The binder covers a mostly helical surface of the cellobiose-specific IIA component of the PTS system from Spiroplasma. One target helix presents hydrophobic side chains, glycines and a few polar and acidic groups, while a second adds a threonine, a leucine and two histidines.

Target sequence: MEERTVNISMELIGISGEAKGIALNALKKAKNKEIDKAEELASKAKTKLNEAHKLHAEIISREAQGENWDIKTLFIHAQDHFSNALVILDLLDYIIDLYKGKE

The starting design is a 79-residue minibinder that meets this surface with its second and third helices.

Starting sequence: SRGRRAFERAAKKRLAKLPPEKARSILQDYRSFVDHLEREGTFDPLDYLLVAEAYAEMGLPDLANAVMRHADELIEEQQ

Structure prediction before any mutation:
């Protein structure tokens, strides 16, 4: 397995995981009635996930330009982390809005 | 942690036979990876298993073993 494929896979896992962690913290703040802080953290989570998306899109762009990437199970697993974070972020604003409506 | 220090010791020993730039890159990448996962707040053993497998496929079995020892330590901490 090429070193660059390992490195980018590890980075994608890490950034996606960080975005998920920030999003879960935003939900914790919303649950505790700290809505302004929850919205601030939600914005940070979305920014972090965008970093993961750009990294993933860069790989796709380089493959389209003719670069060969040694795609192995580690990279596939990295995409699973990215997809999980995407699902969490898709729900984030809806859940925060539920907490806002209960006030 | 013991696992992080064990990885760094194995990396220094094994990577002494590699160009210094490559040795630094591998150490930095693993350190950054672990830092990100610690901020995530959840633990997935596959993260470490697959990284160990990747290092083994790169011809770095001592690093692969160090990663597996790190994962074992983290699993014990979850219990």
């Amino acid at each position: 397995m090429e070193e660059r494929t390992v490195n980018i896979s590890m980075e994608l896992i890490g950034i996606s995981g960080e975005a998920k962690g920030i999003a879960l913290n935003a939900l914790k703040k919303a649950k505790n009635k700290e809505i302004d802080k929850a919205e601030e953290l939600a914005s940070k989570a979305k920014t972090k996930l965008n970093e993961a998306h750009k990294l993933h899109a860069e790989i796709i762009s380089r493959e389209a330009q003719g670069e060969n990437w040694d795609i192995k199970t580690l990279f596939i697993h990295a995409q699973d982390h990215f997809s999980n974070a995407l699902v969490i972020l898709d729900l984030l604003d809806y859940i925060i809005d539920l907490y806002k409506g209960k006030e | 942690s013991r696992g992080r220090r064990a990885f760094e010791r194995a990396a220094k020993k094994r990577l002494a036979k590699l160009p210094p730039e490559k040795a630094r890159s591998i150490l930095q990448d693993y350190r950054s990876f672990v830092d990100h996962l610690e901020r995530e707040g959840t633990f997935d053993p596959l993260d470490y298993l697959l990284v160990a497998e990747a290092y083994a496929e790169m011809g770095l079995p001592d690093l692969a073993n160090a990663v597996m020892r790190h994962a074992d330590e983290l699993i014990e901490e979850q219990q």

All structures and effects on binding described here are computed predictions, not measurements. Each mutant is made from the current lead, initially the starting design, and compared with it. Substitutions always refer to the binder.

## Mutant 1: D44Y

D44Y places a large aromatic ring in a binder loop, where aspartate only grazes target H77 and H81. Introduced into this binder, it is a predicted setback for binding. The complex cannot be modelled reliably, and the faint original contacts do not explain the loss.

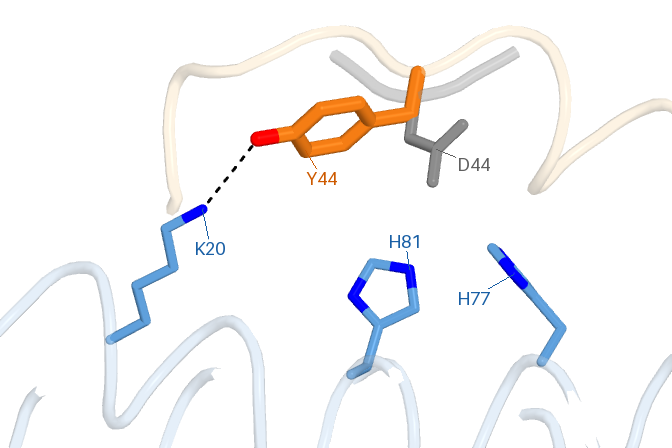
D44Y near target K20, H77 and H81, with the old side chain gray, the new one orange and target residues blue. Throughout, dashed lines are the polar contacts of just the one model drawn; the description keeps to bonds found in a majority of the models.

## Mutant 2: L50I

L50I alters a helix 3 leucine that rests against target T73, L74 and H77. Predicted binding after this substitution is weaker, and the binder's placement becomes uncertain. Isoleucine is similarly hydrophobic but branches closer to the backbone, so shape probably matters here.

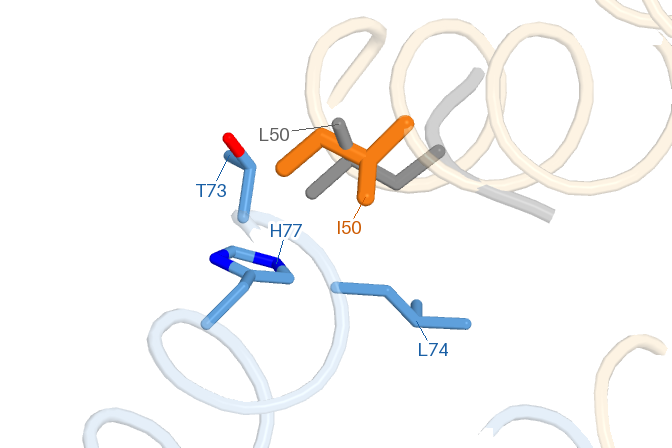
L50I beside target T73, L74 and H77.

## Mutant 3: D44G

D44G removes the loop side chain that brushes target H77 and H81. Should it be made, recognition of the target is expected to deteriorate. No dependable bound structure emerges. Since both tyrosine and glycine fall short, aspartate may serve to organize the loop leading into helix 3.

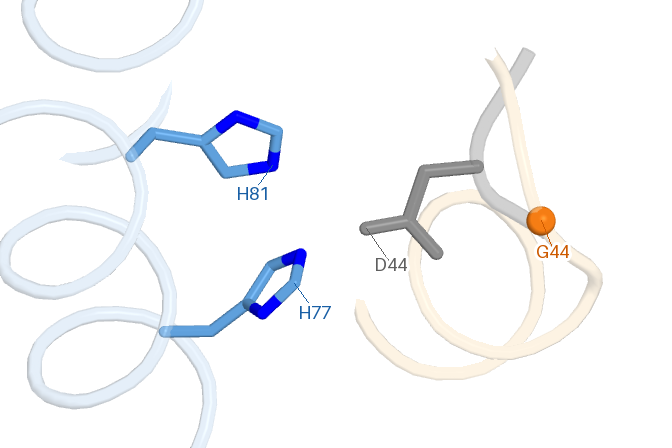
D44G near target H77 and H81.

## Mutant 4: E57P

E57P replaces a helix 3 glutamate that scarcely reaches target M1 and K72. If the binder undergoes this change, the complex is predicted to form less readily. Its geometry is unresolved, but proline lacks a backbone amide hydrogen and probably disturbs the helix.

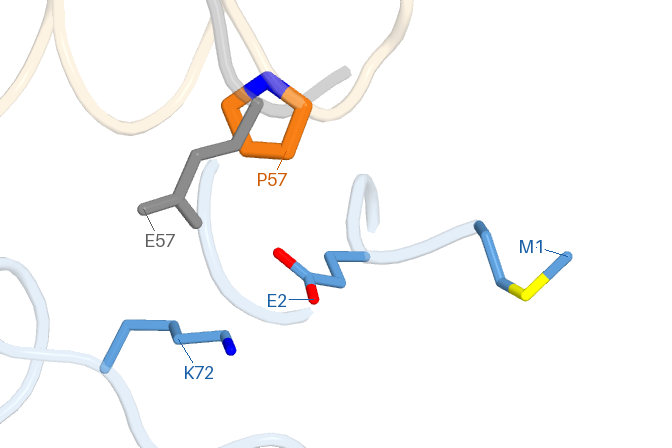
E57P near target M1, E2 and K72.

## Mutant 5: M58Y

M58Y changes the helix 3 methionine lying against target E3 and V6. The substitution is a setback for modelled binding and leaves no trustworthy picture of the contacts. A rigid ring may fit poorly where a flexible chain can adapt.

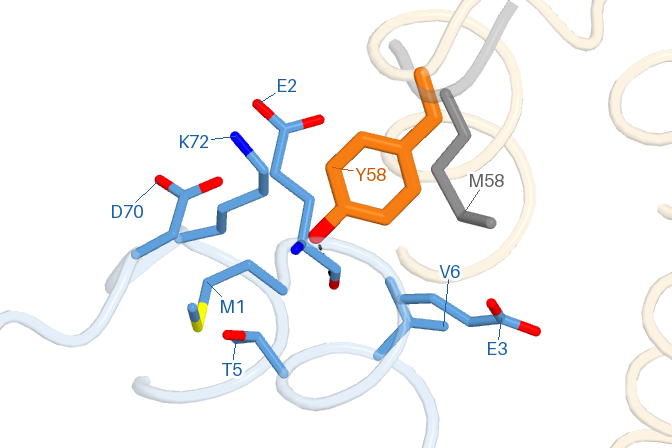
M58Y among target residues including E3 and V6.

## Mutant 6: E40A

E40A shortens a helix 2 glutamate that sits over target G17. Computed binding afterward is much stronger, and this mutant becomes the current lead. Alanine still touches G17, while binder H36 gains contact with target I15 and binder V51 loses target L74. Glycine leaves the target backbone exposed, so a methyl group probably fits more snugly. Removing a negative charge near target E18 may also help.

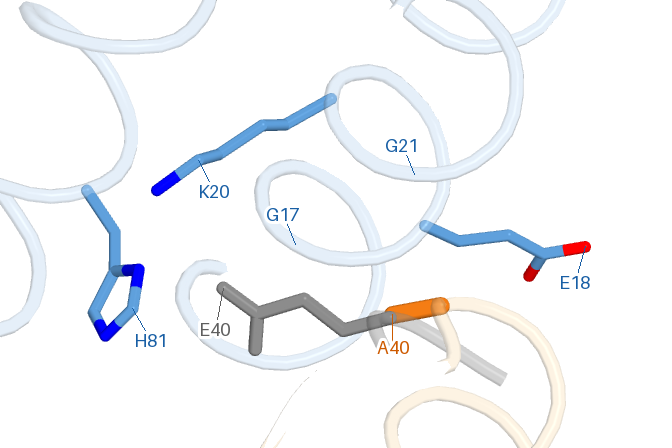
E40A facing target G17, E18, K20 and G21.

## Mutant 7: D47N

D47N neutralizes the helix 3 aspartate that hydrogen-bonds to target H77 and H81. With this change, recognition is predicted to deteriorate sharply. Asparagine still bonds to both histidines, which suggests that the negative charge itself matters, perhaps by strengthening those bonds.

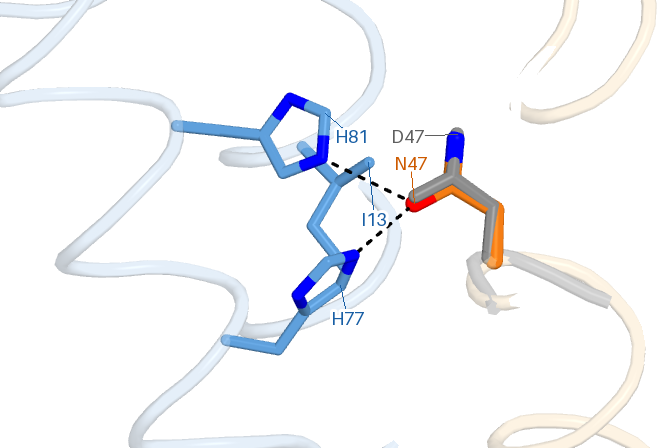
D47N beside target I13, H77 and H81.

## Mutant 8: A54E

A54E puts a long acidic side chain on helix 3, where alanine touches target V6. The complex is then expected to form far less readily. Glutamate reaches target M1, V6 and L74, but binder M58 loses V6, and binder K22 loses its salt bridge to target E3. Crowding a charge into hydrophobic surroundings is the likely cost.

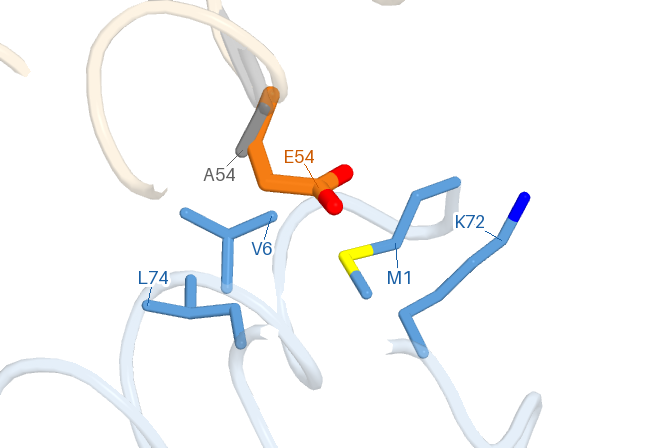
A54E among target M1, V6, K72 and L74.

## Mutant 9: E73Q

E73Q removes a charge from helix 4, at a position with no persistent target contact. In this binder, it is predicted to be roughly neutral for binding and is not kept. Glutamine also stays off the target, which probably explains the result, although binder Y30 picks up contact with target M10.

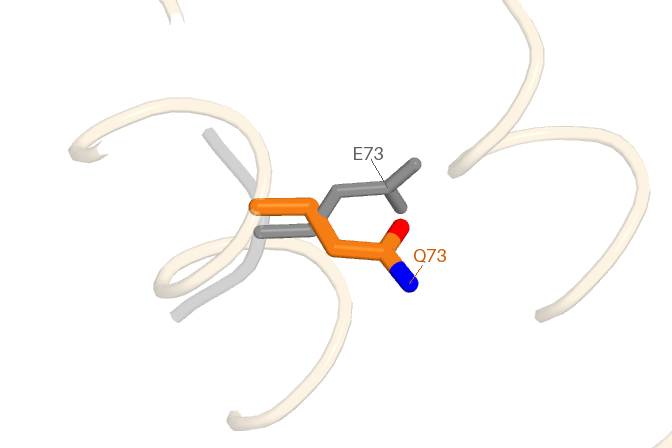
E73Q, with no target residue close enough to draw.

## Mutant 10: F33Q

F33Q exchanges the helix 2 ring that covers target M10 and I13 for a polar amide. Predicted binding is much weaker, with no well-defined bound arrangement. Glutamine probably cannot shield this hydrophobic patch as phenylalanine does.

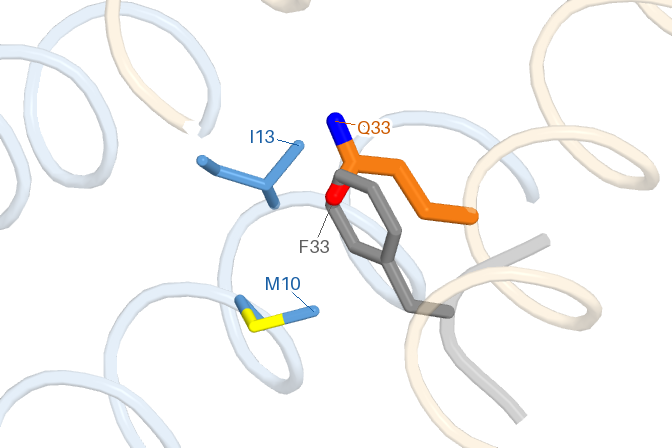
F33Q facing target M10 and I13.

## Mutant 11: F33G

F33G strips away the same side chain from target M10 and I13. Should it be made, modelled recognition deteriorates severely, and the binder cannot be placed with confidence. Glycine likely leaves a gap and may also loosen helix 2.

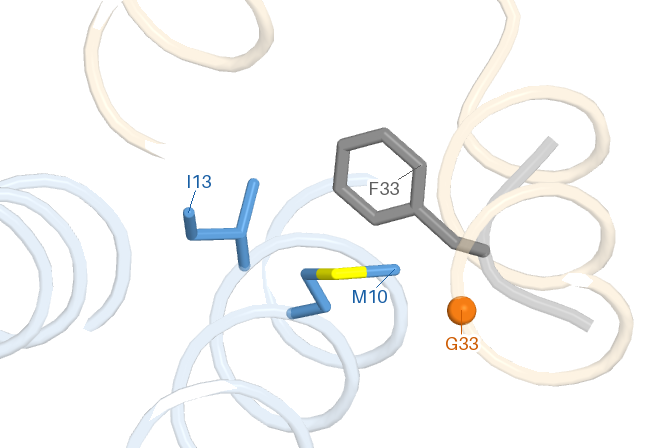
F33G facing target M10 and I13.

## Mutant 12: D29S

D29S changes a helix 2 aspartate that hydrogen-bonds to target N7 in the starting design but only skims N7 and M10 in the current lead. The complex is predicted to form more readily, so D29S is carried forward with E40A.

Serine nestles against target N7 and hydrogen-bonds to it. Binder S25 gains hydrogen bonds to target E3 and N7, while binder K22 trades its salt bridge with E3 for simple packing. The smaller, uncharged side chain may let this part of the helix settle closer.

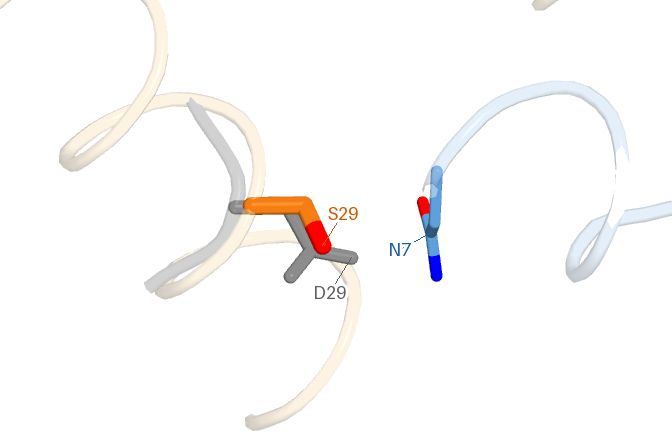
D29S beside target N7.

## Mutant 13: H36E

H36E replaces a helix 2 histidine that lies over target G14 and I15 and hydrogen-bonds to target E18. This is a predicted setback for binding. Glutamate retains only the G14 contact and brings its charge close to E18, making repulsion a likely cause. Binder D47 also shifts its packing from target I13 to H81.

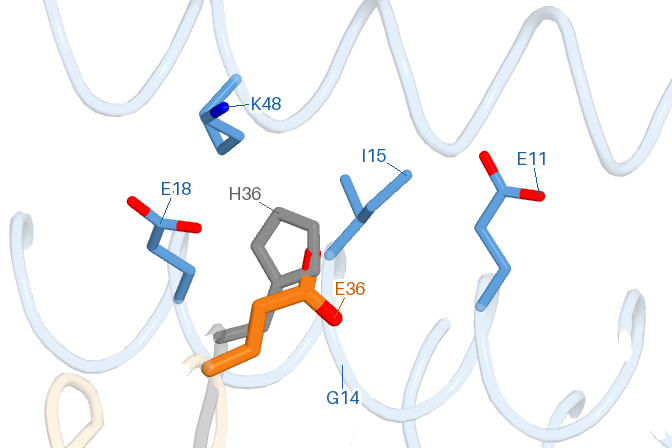
H36E near target G14, I15 and E18.

## Mutant 14: A40T

A40T enlarges the alanine resting on target G17. Computed binding after the substitution is weaker. Threonine keeps the contact but, like the original glutamate, is probably too bulky or polar for so close an approach.

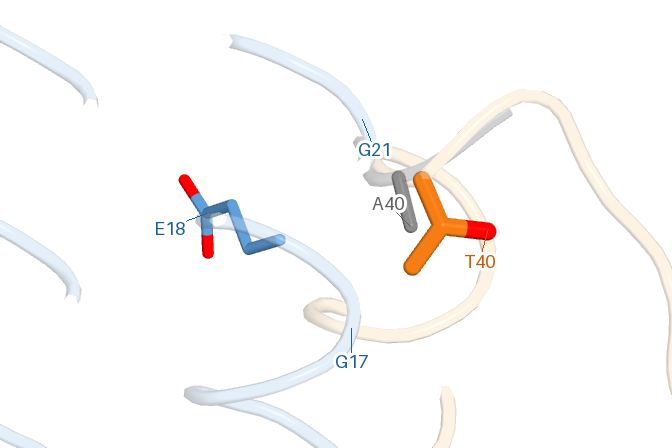
A40T facing target G17, E18 and G21.

## Mutant 15: A54E

A54E again replaces the alanine against target V6, now in the E40A+D29S background. Recognition is expected to deteriorate. Glutamate touches target M1, V6 and L74, while binder Y55 loses target M10 and binder M58 loses V6. Losses in both backgrounds suggest a local mismatch of size or charge.

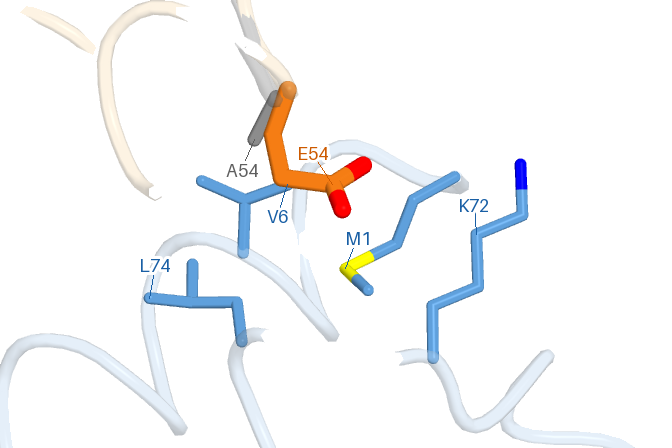
A54E surrounded by target M1, V6, K72 and L74.

## Mutant 16: H36R

H36R puts a positive charge in place of the histidine contacting target G14, I15 and E18. The complex is predicted to form about as readily, so the current lead stays. Arginine lies along the same residues and forms a salt bridge with E18. Changes elsewhere may offset that gain: binder Y55 loses target M10, and binder D47 packs against target H81 instead of I13.

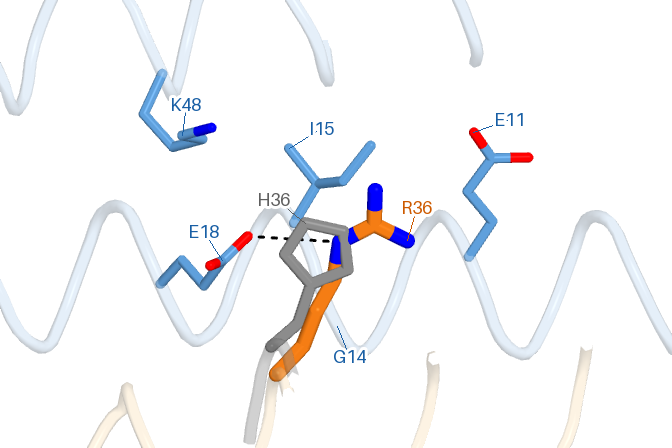
H36R near target G14, I15 and E18.

## Mutant 17: D47L

D47L replaces the aspartate that touches target I13 and hydrogen-bonds to target H77 and H81. It is a major setback for predicted binding. Leucine contacts I13 and H81 but cannot make those bonds, and binder L46 and V51 lose target H77 and L74, respectively. Together with D47N, this points to a need for the carboxylate.

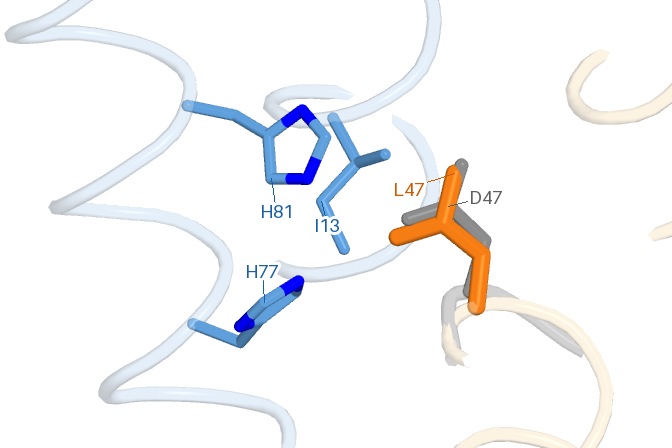
D47L beside target I13, H77 and H81.

## Mutant 18: F33N

F33N substitutes a short amide for the ring on target M10 and I13. Modelled binding is far weaker, and no reliable complex results. As with glutamine and glycine, lost hydrophobic packing is the likely reason.

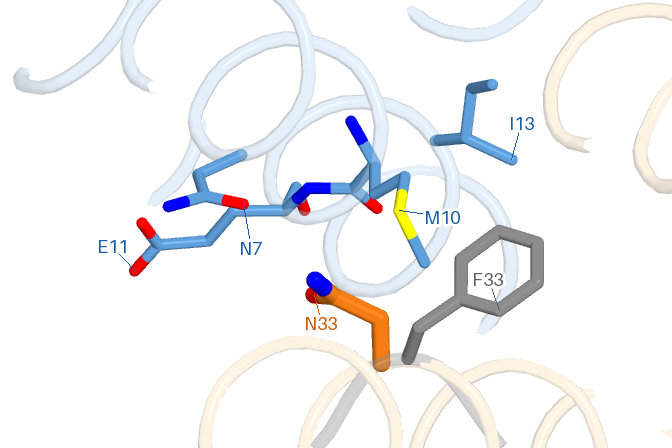
F33N near target N7, M10, E11 and I13.

## Mutant 19: K22L

K22L changes the helix 2 lysine that leans on target E3. Should it be made, recognition is predicted to continue essentially unaltered, and it is not kept. Leucine preserves the contact. The current lead already lacks the salt bridge, so the charge probably adds little.

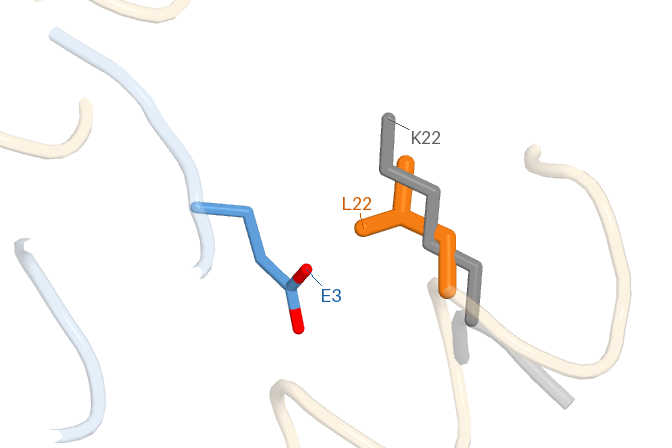
K22L beside target E3.

## What this target wants

The best design in the series is E40A+D29S, predicted to bind far better than the starting design and with a confidently modelled interface.

Final sequence: SRGRRAFERAAKKRLAKLPPEKARSILQSYRSFVDHLERAGTFDPLDYLLVAEAYAEMGLPDLANAVMRHADELIEEQQ

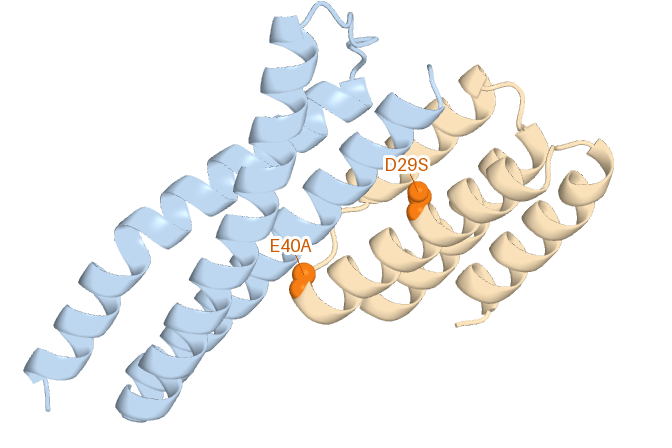
The final complex, with the target pale blue, the binder pale orange and the side chains changed by E40A+D29S as orange spheres.

The predictions favor a hydrophobic center, with binder F33 over target M10 and I13 and binder L50 against target T73, L74 and H77. Beside it, they favor the charged binder D47 bonded to target H77 and H81. Small side chains suit the close approaches: binder A40 on target G17, binder A54 on target V6, and binder S29 bonded to target N7. Binder position 36 accepts histidine or arginine opposite target E18, and positions 22 and 73 tolerate the uncharged replacements tried.

On the binder, the predictions disfavor glutamate at 36, 40 or 54, polar amides or glycine at 33, and loss of aspartate at 44 or 47. They also argue against beta-branched residues at 40 or 50, tyrosine in place of M58, and proline at 57 in helix 3.